# Mutating a minibinder against a Syntrophomonadaceae Zn peptidase

The target was a Zn peptidase from Syntrophomonadaceae, possibly a single domain of the protein.

Target sequence: MAFDILRLFATRGNTMLEMYKIAERENIDIEWQDFIPPVRGIYWAPTGIPPVIWLDKSLEHNHRLLRCVMAEELGHHFTTAGNCLCRTYFNYRDRLNVSRAEYRALRWAAEYLIPKRRLQKALRAGNDTLWGLAELFDVTEEMMKFRLGLMKCT

Starting binder sequence: MSPEERARLEARYKRNRPYLLRKVERARRAFERAGGDSRRYRRALRQYAAQQIVLEAYVADYEERLAAS

Predicted complex (target, then binder):
């Protein structure tokens, strides 16, 4: 009971609050925009001005997607050198055409939101359904599927 | 993709592309009018870039869907 409540609260509050603090520390402006599909987030780091993360206003109604989009934009910041423009789309179908830059950013986001040790602990505890794991880590099932794909058996 | 799905996709594109173009044009004009004040200039530049990026992403997504059908 208390563990599950604290875990859920800490994941939601700590992760989003932590990502806002990371952006502030990195001198990244966060702004909300009224996008239309397919774009849900943009990381833009032009030469000579501070980077910005734009988040689609509709994400306010989808907490799990918001966390995943924000983490991916931070992923672009930490895994891309120099001037860049990166987009995060809603409902990626397949990852067959994912560029190396997108893959590195998505890997960063997945490992940030779903740390290896916590995932291994959850699996050992018997949590083995995609939807259950996504709920436990408060991420989309698509993000969890990607994260599980990064795991290699020893 | 079914003919019905393609027709809906094309109808949506015909509606949305001009709307996005108007947003780009509006942001471009605001950027061209912004001058002297670095805060105003930076904000206008960001808005113009945002609208251009959204338009480009929408067009690319549409073209990808057509190519996959």
């Amino acid at each position: 009971m208390a563990f599950d409540i604290l875990r859920l609260f800490a994941t939601r509050g700590n992760t989003m609050l932590e990502m806002y603090k990371i952006a502030e520390r990195e001198n990244i402006d966060i702004e909300w925009q009224d996008f239309i599909p397919p774009v849900r987030g943009i990381y833009w780091a032009p030469t000579g001005i501070p980077p910005v993360i734009w988040l689609d206003k509709s994400l306010e109604h989808n907490h799990r997607l918001l966390r995943c989009v924000m983490a991916e934009e931070l992923g672009h910041h930490f895994t891309t050198a120099g001037n860049c423009l990166c987009r995060t789309y809603f409902n990626y179908r397949d990852r067959l055409n994912v560029s190396r830059a997108e893959y590195r950013a998505l890997r960063w986001a997945a490992e940030y939101l779903i740390p290896k040790r916590r995932l291994q602990k959850a699996l050992r505890a018997g949590n083995d359904t995609l939807w259950g794991l996504a709920e436990l880590f408060d991420v989309t099932e698509e993000m969890m599927k990607f994260r599980l794909g990064l795991m290699k058996c020893t | 993709m079914s003919p019905e799905e393609r027709a809906r996709l094309e109808a949506r594109y015909k509606r949305n592309r001009p709307y996005l173009l108007r947003k780009v044009e509006r942001a471009r004009r605001a950027f061209e009018r912004a001058g002297g004040d670095s805060r105003r200039y930076r904000r206008a530049l960001r808005q113009y870039a945002a609208q251009q990026i959204v338009l480009e992403a929408y067009v690319a997504d549409y073209e990808e869907r057509l190519a996959a059908s």

All structures and outcomes here were predicted by computer, and none was tested experimentally.

## Step 1: Binder position 61

Mutating aspartate 61 to alanine, in the binder's second helix, left the ranking about the same. Alanine rested against Pro38 in a target loop just as aspartate had, suggesting that this contact did not need the carboxylate. The starting design remained the running best.

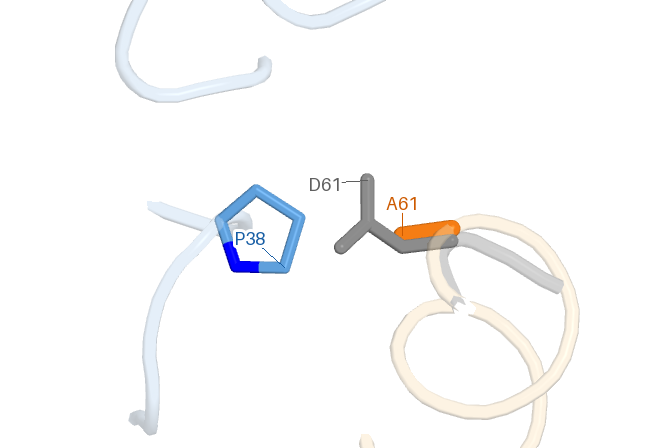
Aspartate 61 to alanine beside target Pro38, with the old side chain in gray, the new one in orange and target residues in blue. Here and below, any dashes link polar atoms that lie close in one sampled model; only those that persist from model to model count as bonds in the text.

## Step 2: Binder position 20

Changing leucine 20 to aspartate, in the first helix, had a strongly negative predicted effect. Leucine had packed against the target's Ile36, whereas the mutant could not be placed on the target with confidence. A short, charged side chain was probably a poor partner for that hydrophobic loop residue. Leucine stayed.

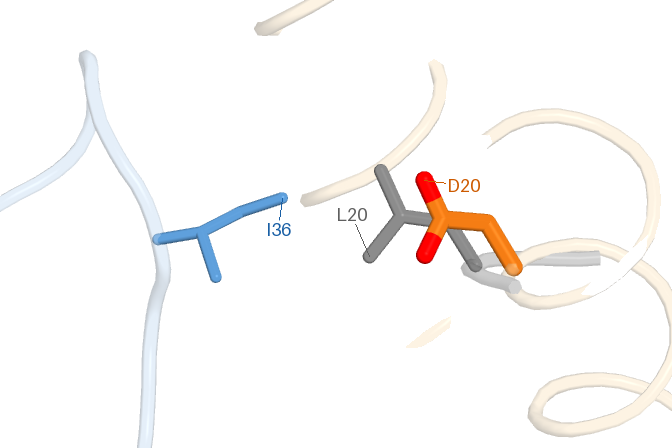
Leucine 20 to aspartate near target Ile36, with the variant laid onto the earlier design's pose.

## Step 3: Binder position 61

Aspartate 61 to asparagine came out roughly level with the running best and was not kept. The neutral amide lay against target Pro38 as the acid had, another sign that the charge mattered little here.

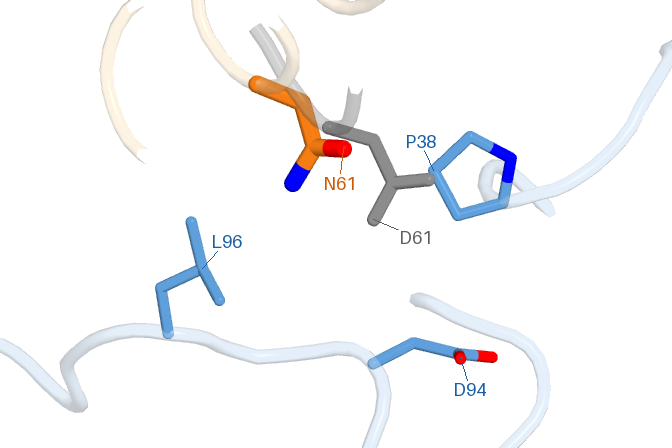
Aspartate 61 to asparagine, with target Pro38, Asp94 and Leu96.

## Step 4: Binder position 53

With the mutation of isoleucine 53 to glycine, the design ranked lower. This second-helix isoleucine had nestled against target Ile42, Leu85 and Arg87, and without it the binder's position became uncertain. Glycine removed a largely hydrophobic contact and may also have loosened the helix, so the mutation was dropped.

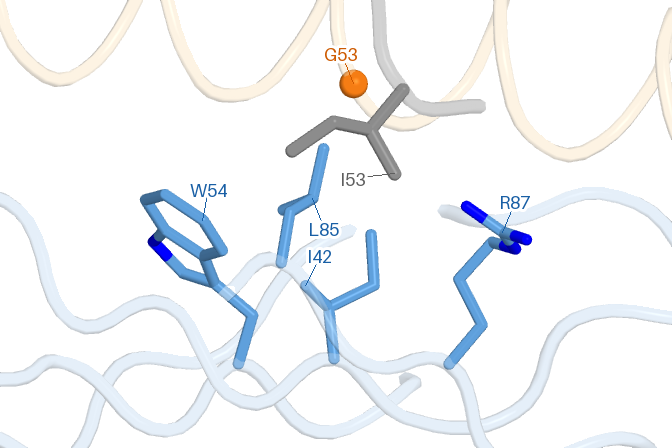
Isoleucine 53 to glycine, with target Ile42, Trp54, Leu85 and Arg87.

## Step 5: Binder position 47

Glutamine 47 to threonine had no clear predicted effect. Glutamine had reached from the second helix to hydrogen-bond with Gln33 on a target strand, which the shorter threonine only grazed. That bond appeared dispensable, though glutamine was retained.

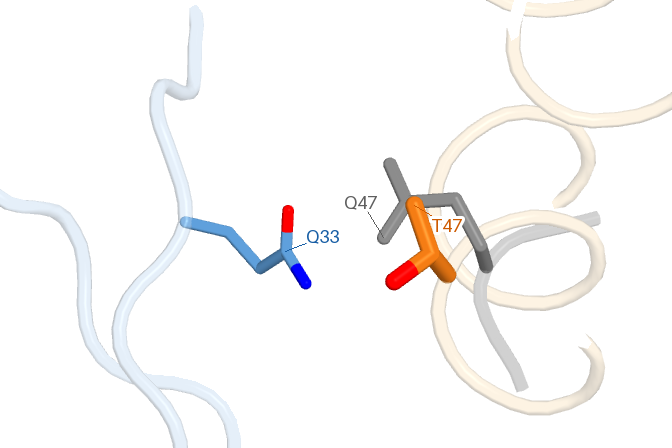
Glutamine 47 to threonine beside target Gln33.

## Step 6: Binder position 57

Alanine 57 to aspartate came out behind in the prediction. The alanine, on the second helix, had only brushed target Pro38, Val39, Arg87 and Tyr89, yet the mutant had no reliable placement. Even with an arginine nearby, this partly hydrophobic spot may have been unable to accommodate a larger, charged group. The running best stood.

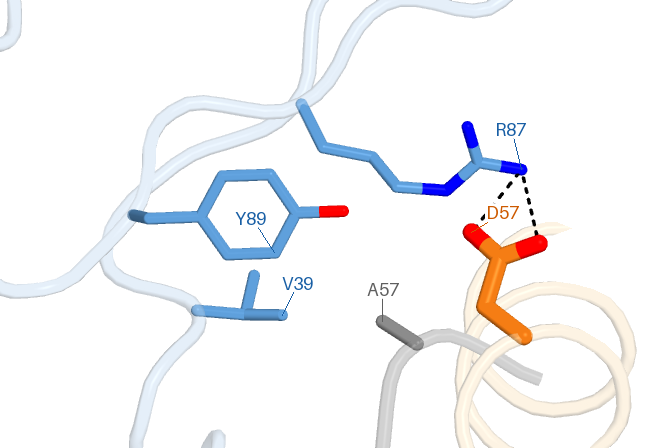
Alanine 57 to aspartate, with target Val39, Arg87 and Tyr89.

## Step 7: Binder position 50

The design ranked far lower after mutation of alanine 50 to aspartate. Alanine's methyl group had pointed from the second helix onto Trp54 in a target strand, and with aspartate no dependable pose emerged. Pressing a carboxylate against the aromatic ring would likely have crowded the site and stripped water from the charge. Alanine stayed.

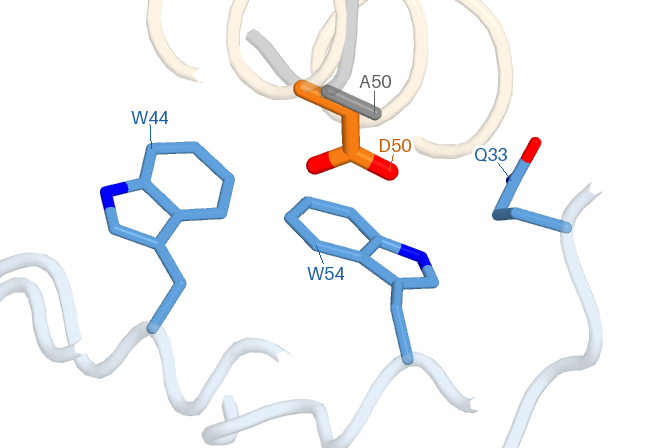
Alanine 50 to aspartate near target Gln33, Trp44 and Trp54, with the variant laid onto the earlier design's pose.

## Step 8: Binder position 65

Arginine 65 to glycine, near the end of the second helix, made little difference to the ranking. Both residues only skimmed target Arg93, so there was apparently little to lose. The mutation was not carried forward.

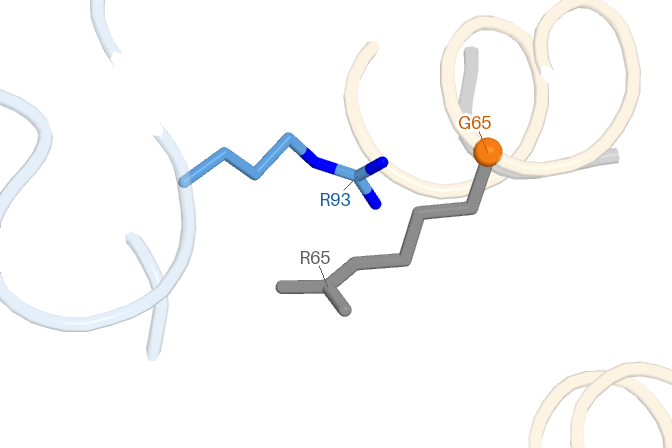
Arginine 65 to glycine near target Arg93.

## Step 9: Binder position 51

For glutamine 51 to glycine, the predicted effect was about neutral. This second-helix glutamine had made only glancing contact with target Gln33, and glycine made no consistent contact. Binder Leu45 newly leaned on target Ile49, without any evident net benefit. The starting design was still the running best.

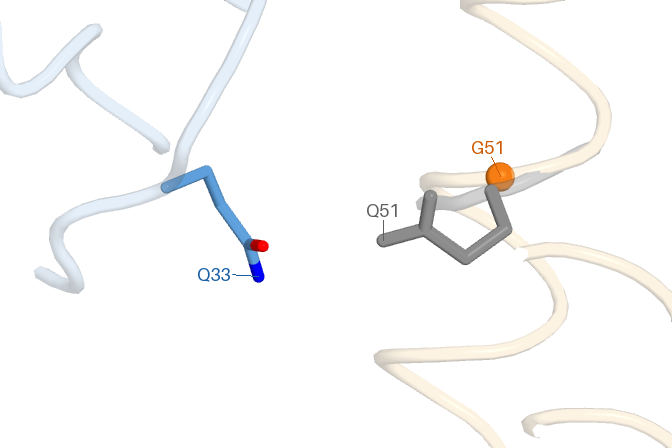
Glutamine 51 to glycine near target Gln33.

## Step 10: Binder position 46

Arginine 46 to histidine came out far ahead in the prediction and became the running best. From the second helix, arginine had formed salt bridges with target Asp29 and Glu31, packed against Asp29, Trp44 and Trp54, and hydrogen-bonded to the backbone of Pro50. Histidine instead hydrogen-bonded to target Glu31 and lay against Glu31, Val52 and Trp54.

A compact ring with both polar nitrogens and a flat face may have suited these strands, where acidic and hydrophobic residues met, better than a long, flexible chain.

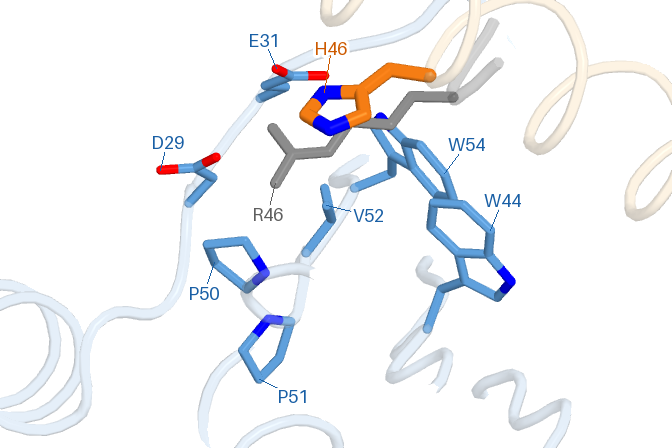
Arginine 46 to histidine, with target Asp29, Glu31, Trp44, Pro50, Pro51, Val52 and Trp54.

## Step 11: Binder position 46

Histidine 46 to lysine ranked lower than the new running best. Lysine restored salt bridges to target Asp29 and Glu31 but lost the packing against Val52 and Trp54. As with arginine, pairing charges seemed to be worth less than the fit of the ring. Histidine was kept.

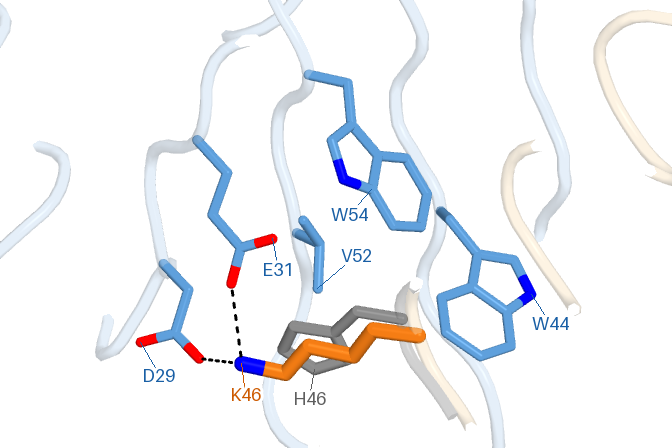
Histidine 46 to lysine, with target Asp29, Glu31, Trp44, Val52 and Trp54.

## Step 12: Binder position 65

The ranking hardly moved when arginine 65 was mutated to glutamine. Neither side chain held a lasting contact with the target, consistent with the earlier tolerance of glycine. Arginine remained.

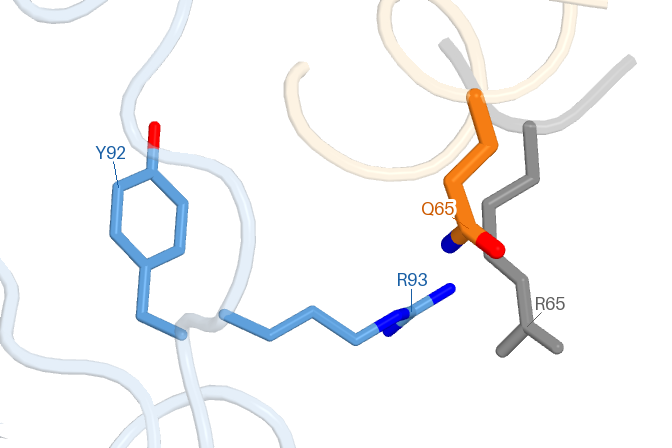
Arginine 65 to glutamine, with target Tyr92 and Arg93.

## Step 13: Binder position 54

Valine 54 to alanine had a positive predicted effect and joined His46 in the running best. Alanine preserved this second-helix position's contact with Phe35 in a target loop. Elsewhere, binder Lys23 gained a hydrogen bond to the backbone of target Asp34, while binder Ala50 packed against target Gln33 and binder Gln51 hydrogen-bonded to it. The smaller side chain, which also favors helices more than valine does, may have let the binder settle closer.

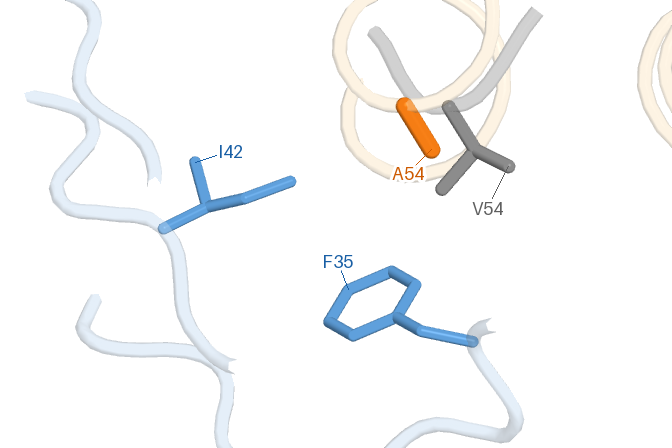
Valine 54 to alanine, with target Phe35 and Ile42.

## Step 14: Binder position 45

Leucine 45 to glutamate finished about even with the running best and was set aside. Leucine, on the second helix, had rested on target Trp44, whereas glutamate found no regular partner. Binder Ile53 picked up packing against target Trp54, Thr88 and Phe90, which may have offset the loss.

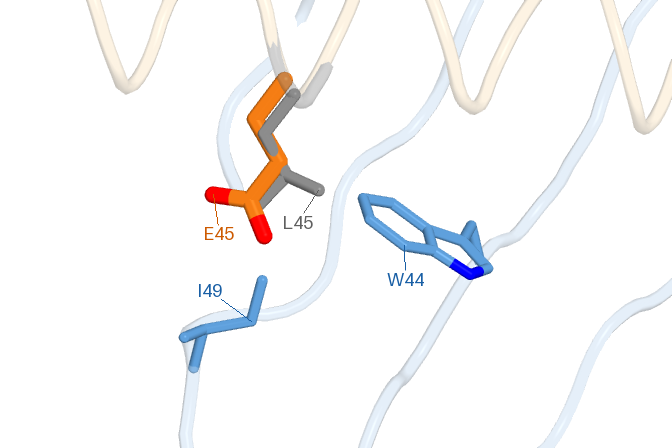
Leucine 45 to glutamate, with target Trp44 and Ile49.

## Step 15: Binder position 50

Alanine 50 to glycine fell far behind in the prediction. Alanine had fitted against target Gln33 and Trp54, but glycine made only faint contact with these and with Phe35 and Ile42. A new contact between binder Arg65 and target Leu96 did not compensate. Taken with the aspartate result, this suggested that the site needed a small nonpolar group, although glycine may also have weakened the helix. Alanine was retained.

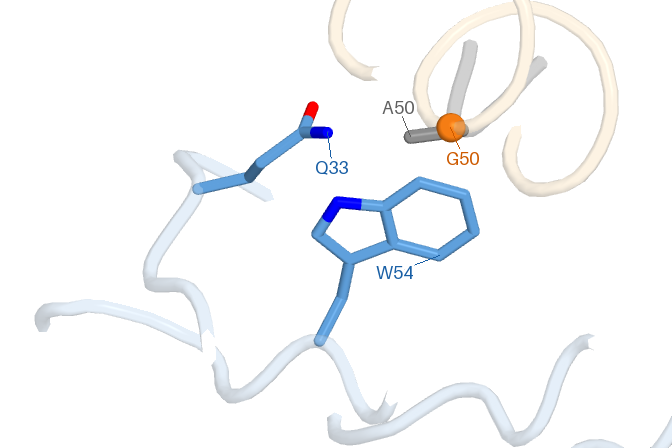
Alanine 50 to glycine, with target Gln33 and Trp54.

## Step 16: Binder position 46

The predicted effect of histidine 46 to valine was strongly negative. Valine still packed against target Trp54, but the hydrogen bond to Glu31 and the packing against Glu31 and Val52 were gone. Binder Ala50 also lost its contact with target Gln33, while binder Ile53 gained one with target Trp54. Hydrophobic contact alone seemed insufficient here, as charge alone had with lysine. The running best kept histidine.

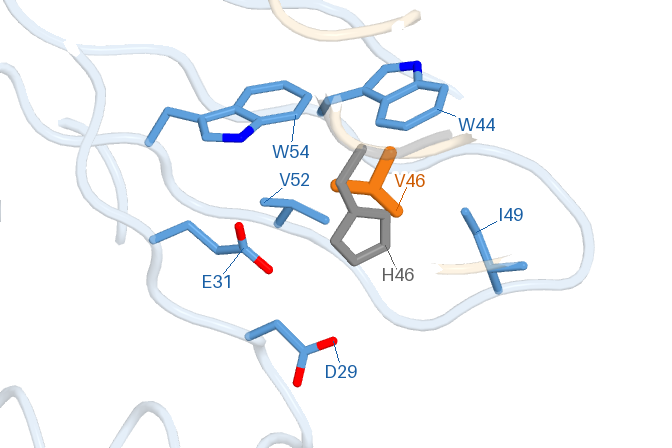
Histidine 46 to valine, with target Asp29, Glu31, Trp44, Ile49, Val52 and Trp54.

## Step 17: Binder position 68

Mutating alanine 68 to isoleucine, at the tip of the second helix, left the prediction essentially unchanged. Isoleucine reached target Leu96, where alanine had had no stable contact. An isolated contact so near the chain's end perhaps added little, and the mutation was not adopted.

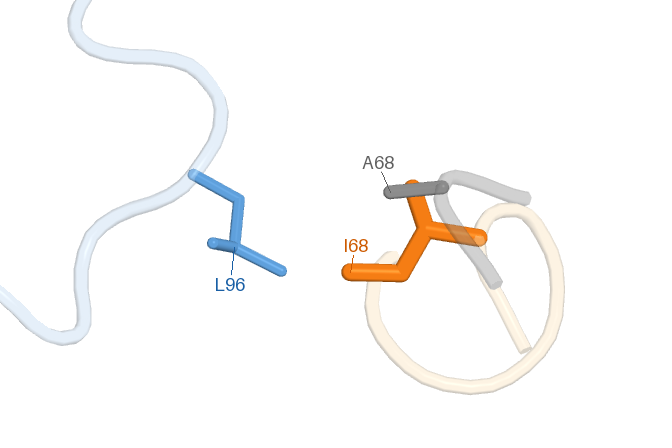
Alanine 68 to isoleucine beside target Leu96.

## Step 18: Binder position 61

Aspartate 61 to tryptophan ranked higher and became the running best. Tryptophan kept the contact with target Pro38, and also packed against Asp94 and hydrogen-bonded to its backbone. Further along the helix, binder Glu64 and Arg65 now rested on target Leu96, and Glu64 hydrogen-bonded to the backbone of target Asn97. The large indole ring, with its hydrogen-bond donor, plausibly spanned a gap that aspartate, alanine and asparagine could not, anchoring this end of the helix.

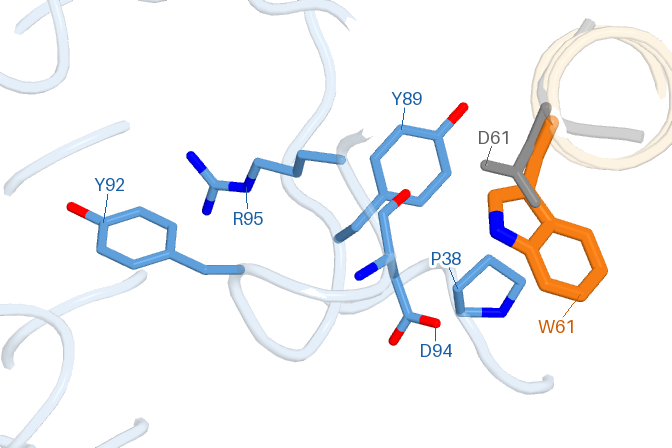
Aspartate 61 to tryptophan, with target Pro38, Tyr89, Tyr92, Asp94 and Arg95.

## The final design

The best design overall carried arginine 46 to histidine, valine 54 to alanine and aspartate 61 to tryptophan. It ranked far higher than the starting binder, and its interface was predicted with confidence.

Final binder sequence: MSPEERARLEARYKRNRPYLLRKVERARRAFERAGGDSRRYRRALHQYAAQQIALEAYVAWYEERLAAS

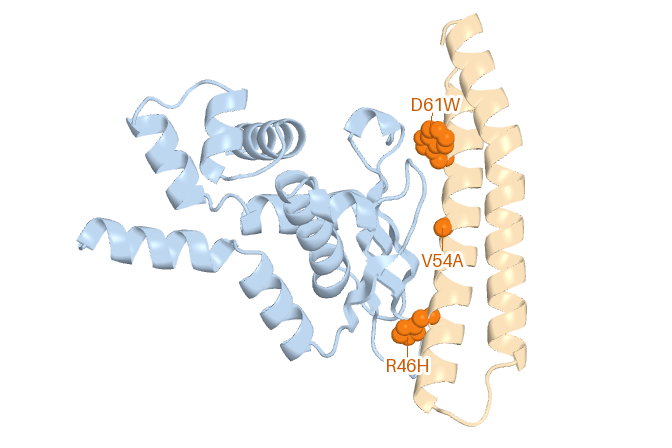
The final complex, with the target in pale blue, the binder in pale orange and the side chains that differ from the start as orange spheres.

## What this target wants from a binder

The predictions favored a helix laid against the target's strands, carrying a small nonpolar residue at binder position 50 to meet target Trp54 and a hydrophobic one at 53 to meet target Ile42. At binder position 46 they preferred histidine, which combined a hydrogen bond to target Glu31 with packing against Val52 and Trp54.

Along the neighboring target loop, they favored the binder's leucine at 20 against Ile36, alanine over valine at 54 against Phe35, and tryptophan at 61 to bridge Pro38 and Asp94. Binder positions 45, 47, 51, 65 and 68 tolerated the mutations tried, although 51 and 65 were tested before they formed their final contacts.

The predictions disfavored aspartate at binder positions 20, 50 and 57, glycine at 50 and 53, and arginine, lysine or valine instead of histidine at 46. Overall, they favored a close fit with well-placed hydrogen bonds over salt bridges alone.